Interviewer: What stands out on this target's surface is a tyrosine that the antibody surrounds from several sides. The target is a phosphotyrosine protein phosphatase I domain-containing protein, and the binder is an antibody Fv.
Target sequence: MKRVLFVCTGNTCRSPMAEALLRHYGEGKFEVQSAGVFAYPGSDVSIHAKEALAEKGIVIDHAAQQVNDTLVDWADIVVTMTESHKQIVLGYYPSVEKKLDTLYGLTEGVSKDISDPFGGSLSIYKETLEEMEKLVQTLLKKHSEG
Starting Fv, VH then VL: VH: EVQLVESGGGLVQPKGSLKLSCAASGFTFSDDPMNWVRQAPGKGLEWVARILRKSNNYVTYYADSVKDRFTISRDDSQSMLYLQMNNLKTEDTAMYYCVRGFGIYWGQGTSVTVSS VL: DIQMTQSPASLSASVGETVTITCRASGNIDNILAWFQQKQGKSPQLLVYNAHELVDGVPSRFSGSGSGTQYSLKINSLQPEDFGSYYCQHPGPYSLTFGGGTKLEIK

The predicted pose of the binder on its target:
């Protein structure tokens, strides 16, 4: 079973949605967590993120958490939403270099970011969720041989 | 509650040495990188140094202005952060702050004056 | 590393006015930005983290906004206790990066 840590800024939008997607589609093959580089611990997932997930039949119960040594060491793979997140995690936790990449880097091999939907409409959150869903499906295909 | 308490500041002559301390509590100290930040009188904030955790071999980073003169260190068993300052210059005169990890939590500072 | 350009360097305003302070990052920082208030003789105090999240106990007249490379701190209905200096901060991979600061003086 692979342990995956998704990382974004506040751990209330992108990384909880990615966590929920991988947990849902991974069918028990993954242990999944998410965290933020600037998280307020205990904050709830944004309402629009919950609503977007609910349209796909996915329920999430998640409290924001700060990236720390324990989470990084727990993970087999650390997946960030942006290059900026990747560089910060690498600088603070250099030992993770060989297991760290952005979601686009890991799935598509390109330098591309997942935009922050914060402050946007439900429609913007759905677009972001659909974008991440495609990438999570690619991640699952790459690990189907394990 | 996260607390960071600096000490060891004072008046020192140019080319002298001083060692600052920061006592940390309210979190697992060994889990986090730690920083020193300073502020010269009437000036802005300047990052000074960072030290990583044990599992990253306590790797350190320094601002160019203090490189080779200052040494950041930590004692995880006592939850203490240190800054050894050698060959001090008048431009090192500042309030020195202990700052946790990503820069959210700050101590109250300890004052260093370098003057003949 | 990312550079932070903060403006204005100083600002004079009357009680009751609304003021805005800006920070421009040299590259996308994805809301990884904090705002600090520093009253004279005191350590910096966190007002806003994650670019837009108010710390508990900070008055609602403060707000943070922005995305990508452009960020702002807005103070509505300025009060006498808001006098002081303000800094934006971004935690880089190897250092903490600060804007140059804004000194806010009450007329």
């Amino acid at each position: 079973m692979k342990r995956v840590l998704f990382v974004c800024t506040g751990n209330t939008c992108r990384s909880p949605m990615a966590e929920a997607l991988l947990r849902h589609y991974g069918e028990g093959k993954f242990e999944v967590q998410s965290a933020g580089v600037f998280a307020y611990p205990g904050s709830d997932v944004s309402i629009h993120a919950k609503e977007a997930l609910a349209e796909k039949g996915i329920v999430i119960d998640h409290a924001a958490q700060q990236v720390n040594d324990t989470l990084v060491d727990w993970a087999d793979i650390v997946v960030t939403m942006t290059e900026s997140h990747k560089q910060i995690v690498l600088g603070y936790y250099p030992s993770v270099e060989k297991k760290l990449d952005t979601l686009y880097g890991l799935t598509e091999g390109v330098s591309k970011d997942i935009s922050d939907p914060f402050g946007g409409s439900l429609s913007i959150y759905k677009e972001t969720l659909e974008e991440m869903e495609k990438l999570v499906q690619t991640l699952l295909k790459k690990h189907s041989e394990g | 509650e996260v607390q960071l308490v600096e000490s060891g500041g004072g008046l020192v002559q140019p080319k002298g040495s001083l060692k600052l301390s920061c006592a940390a509590s309210g979190f697992t100290f060994s889990d986090d990188p730690m920083n020193w930040v300073r502020q010269a009188p009437g000036k802005g904030l300047e990052w000074v140094a960072r030290i990583l955790r044990k599992s990253n071999n306590y790797v350190t980073y320094y601002a160019d202005s203090v490189k080779d003169r200052f040494t950041i260190s930590r004692d995880d068993s006592q939850s203490m952060l240190y800054l050894q300052m050698n060959n001090l210059k008048t431009e090192d005169t500042a309030m020195y702050y202990c700052v946790r990890g990503f820069g959210i939590y700050w101590g109250q500072g300890t004052s260093v004056t370098v003057s003949s | 590393d990312i550079q932070m350009t903060q403006s204005p360097a100083s600002l004079s305003a009357s009680v009751g006015e609304t003021v805005t302070i800006t920070c421009r990052a040299s590259g996308n920082i994805d809301n990884i930005l904090a705002w600090f208030q520093q009253k004279q003789g005191k350590s910096p105090q966190l007002l806003v983290y994650n670019a837009h999240e108010l710390v508990d106990g900070v008055p609602s007249r403060f707000s943070g906004s922005g995305s990508g490379t452009q960020y702002s701190l807005k103070i509505n209905s300025l009060q006498p206790e808001d006098f002081g200096s303000y800094y934006c901060q971004h935690p880089g991979p190897y250092s903490l990066t600060f804007g140059g600061g804004t000194k806010l003086e009450i007329k």
Which tyrosine is it, and what holds it?

Designer: It is target Tyr92. In the starting model, HC Pro33, Arg50, Leu52 and Phe102 all pack against it; Arg50 also hydrogen-bonds to it, as does the backbone of HC Gly101. Nearby, Phe102 reaches a greasy patch around target Phe38 and Ile88, while HC Asp31 and Arg53 face target Asp69. The light chain covers the other flank, around target Thr9, Phe38 and Tyr40. Residues are numbered sequentially along each chain. Nothing here has been measured in a laboratory: the structures and the effects on binding are all computational predictions.

Interviewer: Start with the heavy chain's third loop. What does HC Phe102Tyr do?

Designer: It is predicted to be neutral, so the template keeps Phe102. The phenylalanine packs on target Val37, Phe38, Gln66, Ile88 and Tyr92. Tyrosine holds on to Phe38, Gln66 and Tyr92 but loses Val37 and Ile88. Elsewhere the Gly101 bond to Tyr92 disappears, while LC Asn28 and Asn50 gain hydrogen bonds. A likely reading is that the retained aromatic ring preserves most of what matters here.

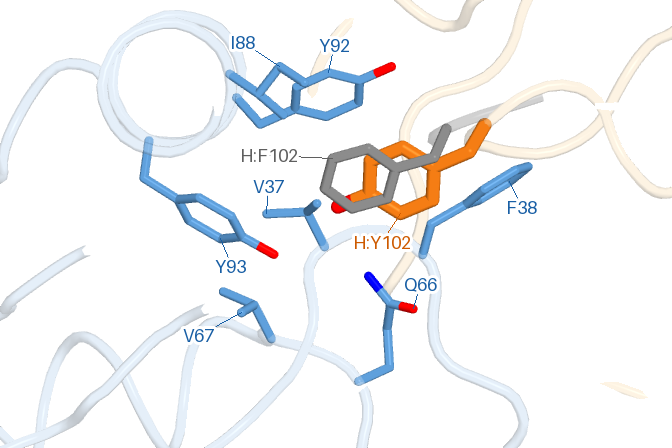
HC Phe102Tyr, with the old side chain in gray, the new one in orange and target residues, including Phe38, Ile88 and Tyr92, in blue. In every panel, a dashed line is a polar contact in that particular model; some don't hold up in repeat predictions, and the text doesn't count them.

Interviewer: Now the light chain, at a framework residue beside the second loop: LC Tyr49Glu?

Designer: This mutant is a far poorer predicted binder, and the edit is dropped. Tyr49 rests on target Tyr40, and Glu49 is still modelled against that same residue, so the contact list alone doesn't explain the size of the fall. Presumably a charged, non-aromatic side chain is a poor replacement for a ring stacked near another ring's surface.

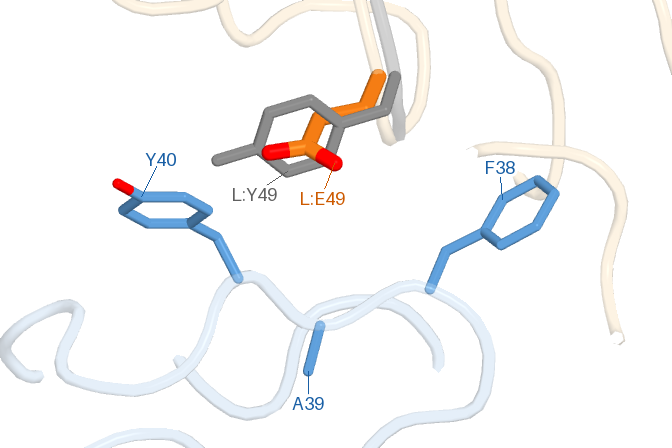
LC Tyr49Glu beside target Phe38, Ala39 and Tyr40.

Interviewer: And LC Leu96Asp, at the end of the light chain's third loop?

Designer: Predicted affinity falls, and leucine stays. Neither side chain does more than graze target Tyr92. Other contacts shift: HC Asp31 comes away from target Asp69 and the Gly101 backbone bond to Tyr92 is lost, although HC Tyr61 gains a bond to the backbone of Gly91. One inference is that a negative charge is unwelcome in a spot that suits a greasy side chain.

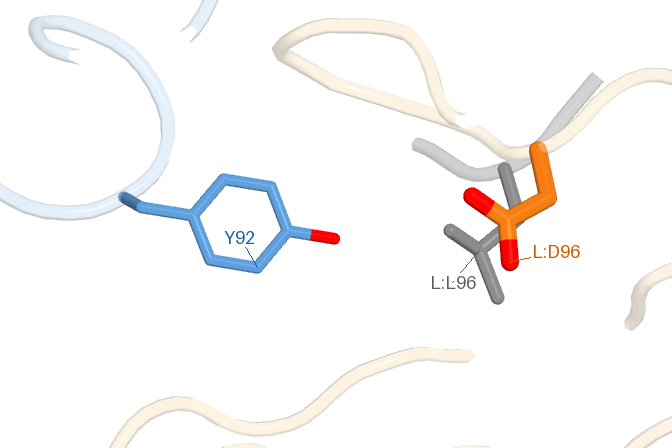
LC Leu96Asp and target Tyr92.

Interviewer: Back to the heavy chain, second loop. What about HC Asn56Asp?

Designer: It is a better predicted binder, and Asp56 joins the template. Asn56 packs on target Tyr93 and Pro94 and hydrogen-bonds to Ser95. Asp56 keeps all of that and adds a bond from its side chain to the backbone of Ser95. LC Asn28 also gains a backbone bond to target Ser84. The acid probably suits this polar corner because it strengthens the hold on Ser95.

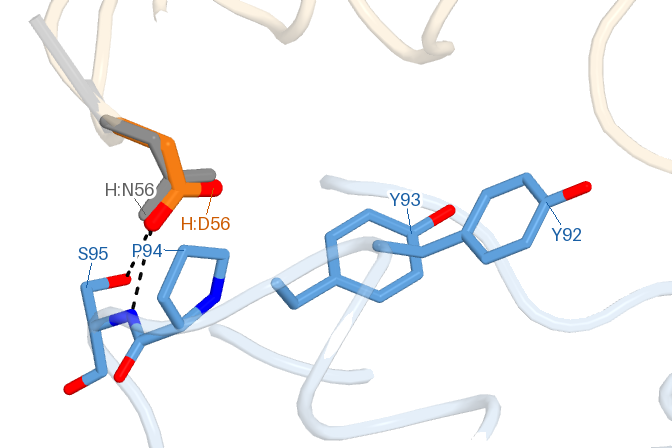
HC Asn56Asp near target Tyr93, Pro94 and Ser95.

Interviewer: With Asp56 in place, the next edit is HC Arg53Ser, which removes a positive charge facing target acids. How does it fare?

Designer: Predicted binding is stronger, perhaps surprisingly, and Ser53 is carried forward alongside Asp56. Arg53 makes salt bridges with target Asp69 and Asp73, packs on Tyr93 and bonds to Ser95. Ser53 gives those up for a hydrogen bond to Asp69. Its neighbours gain, though: HC Asp31 now bonds to the backbone of target Thr70 and packs on Asn68, and HC Ser55 bonds to Asp69. It may be that a smaller residue lets these neighbours approach, which would outweigh the lost salt bridges.

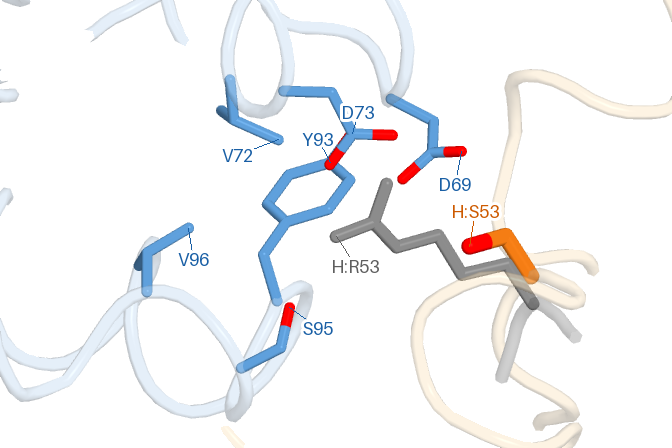
HC Arg53Ser facing target Asp69, Asp73, Tyr93 and Ser95.

Interviewer: In the light chain's third loop, what happens with LC Pro91Ile?

Designer: The mutant is a poorer predicted binder, so proline remains. Pro91 packs on target Phe38. Ile91 does too, and even adds Tyr92, but HC Phe102 loses its own contact with Phe38 and the LC Asn28 bond to Ser84 goes. The bulkier isoleucine possibly crowds Phe102 at a surface they share.

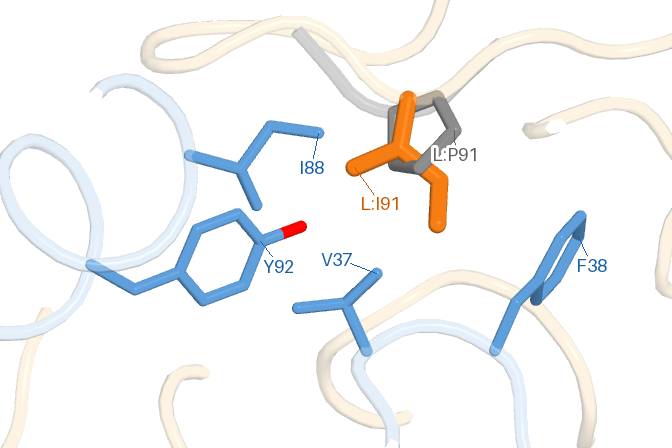
LC Pro91Ile with target Phe38 and Tyr92.

Interviewer: LC Leu96 comes up again, this time as LC Leu96Ile.

Designer: No real change is predicted, and the template keeps leucine. Both side chains only skim target Tyr92. Isoleucine is as greasy as leucine and similar in size, which fits both this result and the drop seen with aspartate.

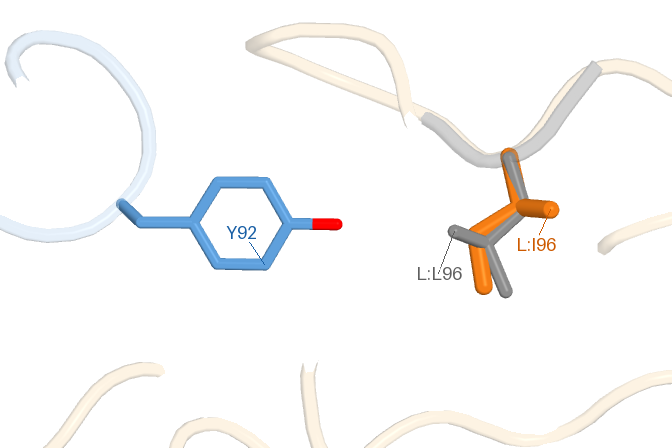
LC Leu96Ile and target Tyr92.

Interviewer: HC Phe102 also returns. Does a larger ring, HC Phe102Trp, do anything?

Designer: It is predicted to be damaging, and Phe102 stays. The contacts don't show why: Trp102 keeps every target residue that Phe102 touches, from Val37 and Phe38 to Ile88 and Tyr92, and adds Tyr93. The extra bulk may simply fit less comfortably, whereas tyrosine, much closer to phenylalanine in size, is tolerated.

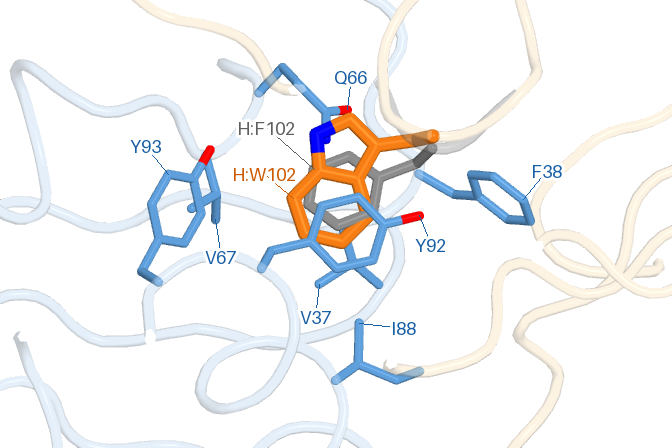
HC Phe102Trp among target Val37, Phe38, Ile88, Tyr92 and Tyr93.

Interviewer: Next is the light chain's first loop, with LC Ile32Thr.

Designer: Tolerated, with predicted affinity about level; the template is unchanged. Ile32 packs on target Thr9, Val37, Phe38, His85 and Ile88. Thr32 touches only Thr9 and Phe38, but it hydrogen-bonds to Thr9. That new polar contact might offset the lost greasy ones.

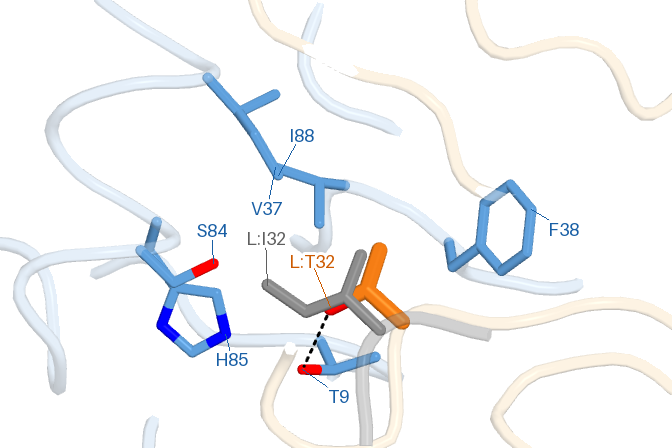
LC Ile32Thr near target Thr9, Phe38, His85 and Ile88.

Interviewer: What about a big side chain near the target's acids, HC Ser55Tyr?

Designer: Predicted binding is weaker, and Ser55 is kept. The serine hydrogen-bonds to target Asp69 and Asp73; the tyrosine only packs on Asp69. HC Asp31 also loses its bond to the Thr70 backbone and its contact with Asn68. Here a small polar residue seems to suit the acids better than a bulky ring.

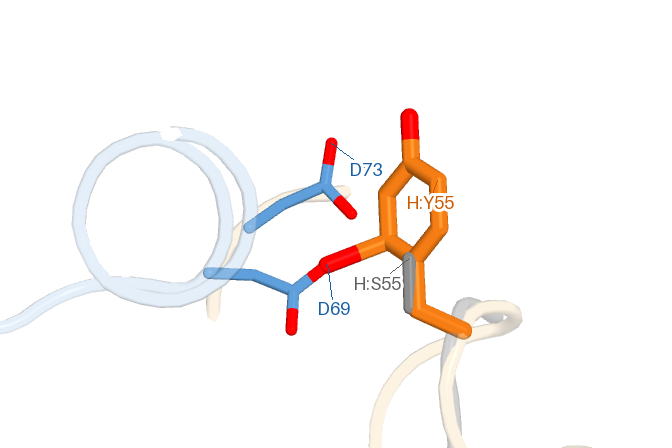
HC Ser55Tyr facing target Asp69 and Asp73.

Interviewer: And HC Tyr105Gln, late in the heavy chain's third loop?

Designer: Predicted to be neutral, with the template left as it is. Tyr105 has only a marginal contact with target Tyr40 and Pro41, and Gln105 has no lasting one. With so little at stake, the flat result is unsurprising.

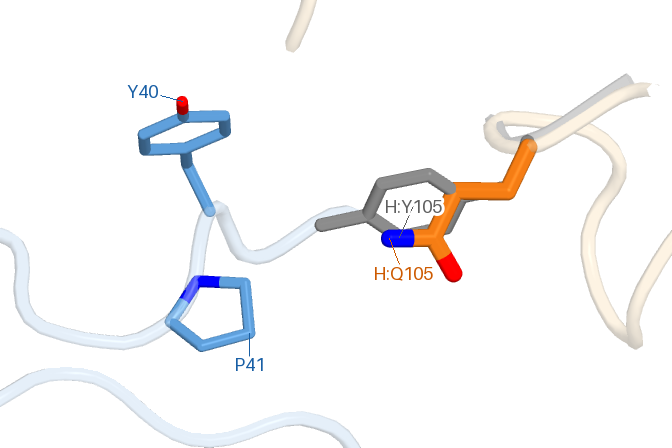
HC Tyr105Gln near target Tyr40 and Pro41.

Interviewer: LC Tyr49 gets another edit: LC Tyr49Phe, which removes just the hydroxyl.

Designer: The two are predicted to bind about equally well, and the tyrosine stays. Tyr49 packs on target Tyr40 and hydrogen-bonds to Ser43; Phe49 keeps the packing and loses the bond. Set beside the glutamate result, this suggests that the aromatic ring counts for more than the hydroxyl.

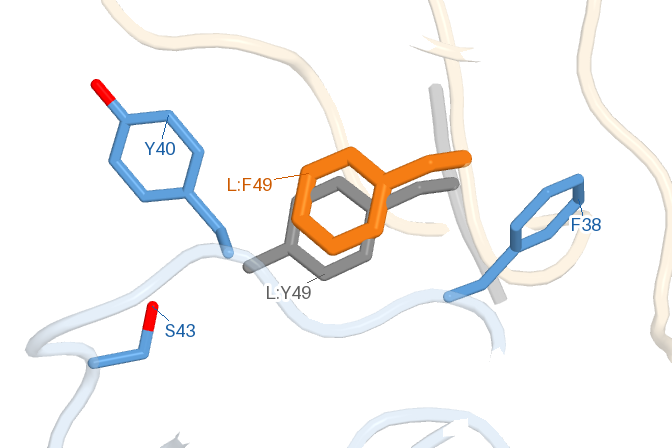
LC Tyr49Phe with target Tyr40 and Ser43.

Interviewer: LC Ile29Thr, back in the light chain's first loop?

Designer: That one is tolerated as well, and isn't adopted. Ile29 makes only a fleeting contact with target Ser84, and Thr29 makes none that lasts. The position appears too peripheral for the swap to matter.

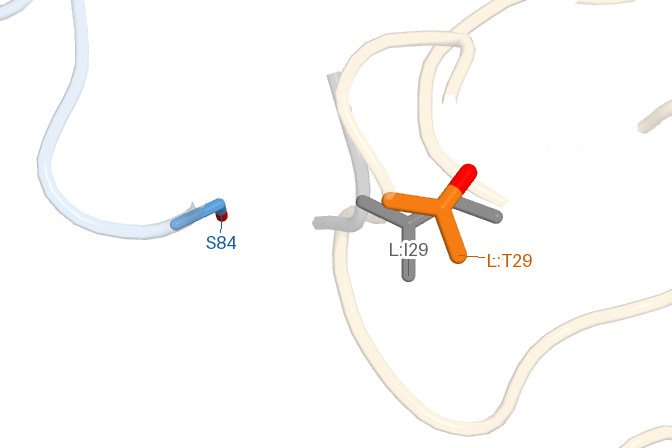
LC Ile29Thr and target Ser84.

Interviewer: Finally, the arginine on the central tyrosine: HC Arg50His?

Designer: It is predicted to be deleterious, so Arg50 remains. Arg50 both packs on target Tyr92 and hydrogen-bonds to it; His50 only packs. The Gly101 backbone bond to Tyr92 and the Ser53 bond to Asp69 also vanish, while the backbone of LC Gly92 gains a bond to Tyr92. The shorter histidine probably cannot replace arginine's combined grip.

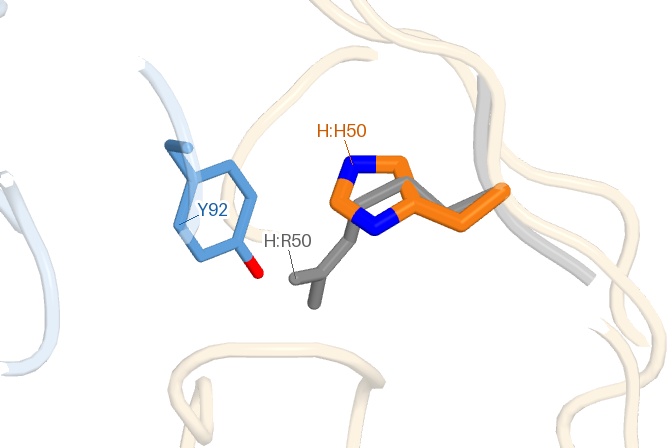
HC Arg50His against target Tyr92.

Interviewer: Which design comes out on top?

Designer: The template carrying HC Arg53Ser/Asn56Asp. It is a far better predicted binder than the starting Fv, though whether it really binds is unknown.
Final Fv, VH then VL: VH: EVQLVESGGGLVQPKGSLKLSCAASGFTFSDDPMNWVRQAPGKGLEWVARILSKSDNYVTYYADSVKDRFTISRDDSQSMLYLQMNNLKTEDTAMYYCVRGFGIYWGQGTSVTVSS VL: DIQMTQSPASLSASVGETVTITCRASGNIDNILAWFQQKQGKSPQLLVYNAHELVDGVPSRFSGSGSGTQYSLKINSLQPEDFGSYYCQHPGPYSLTFGGGTKLEIK

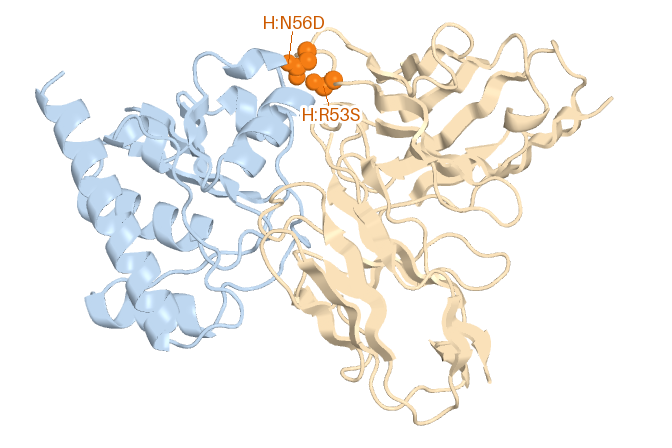
The whole final complex, target in pale blue and binder in pale orange, with the side chains that differ from the start as orange spheres.

Interviewer: So what does this target want from a binder?

Designer: The predictions favor a firm hold on Tyr92, with arginine at HC 50 to pack and hydrogen-bond. At HC 102 they favor a phenylalanine-sized aromatic: tyrosine is tolerated, tryptophan is not. Facing Asp69 and Asp73, small hydroxyl residues at HC 53 and 55 do better than the arginine or tyrosine tried there, so adding positive charge opposite acids isn't automatically a gain. At HC 56, an acid that can reach Ser95 is preferred to asparagine.

On the light chain, keep an aromatic at 49, proline rather than isoleucine at 91, and a greasy residue at 96. Avoid acids at 49 and 96. Positions 29 and 32, like HC 105, tolerate the single swap tried at each, which leaves other choices there untested.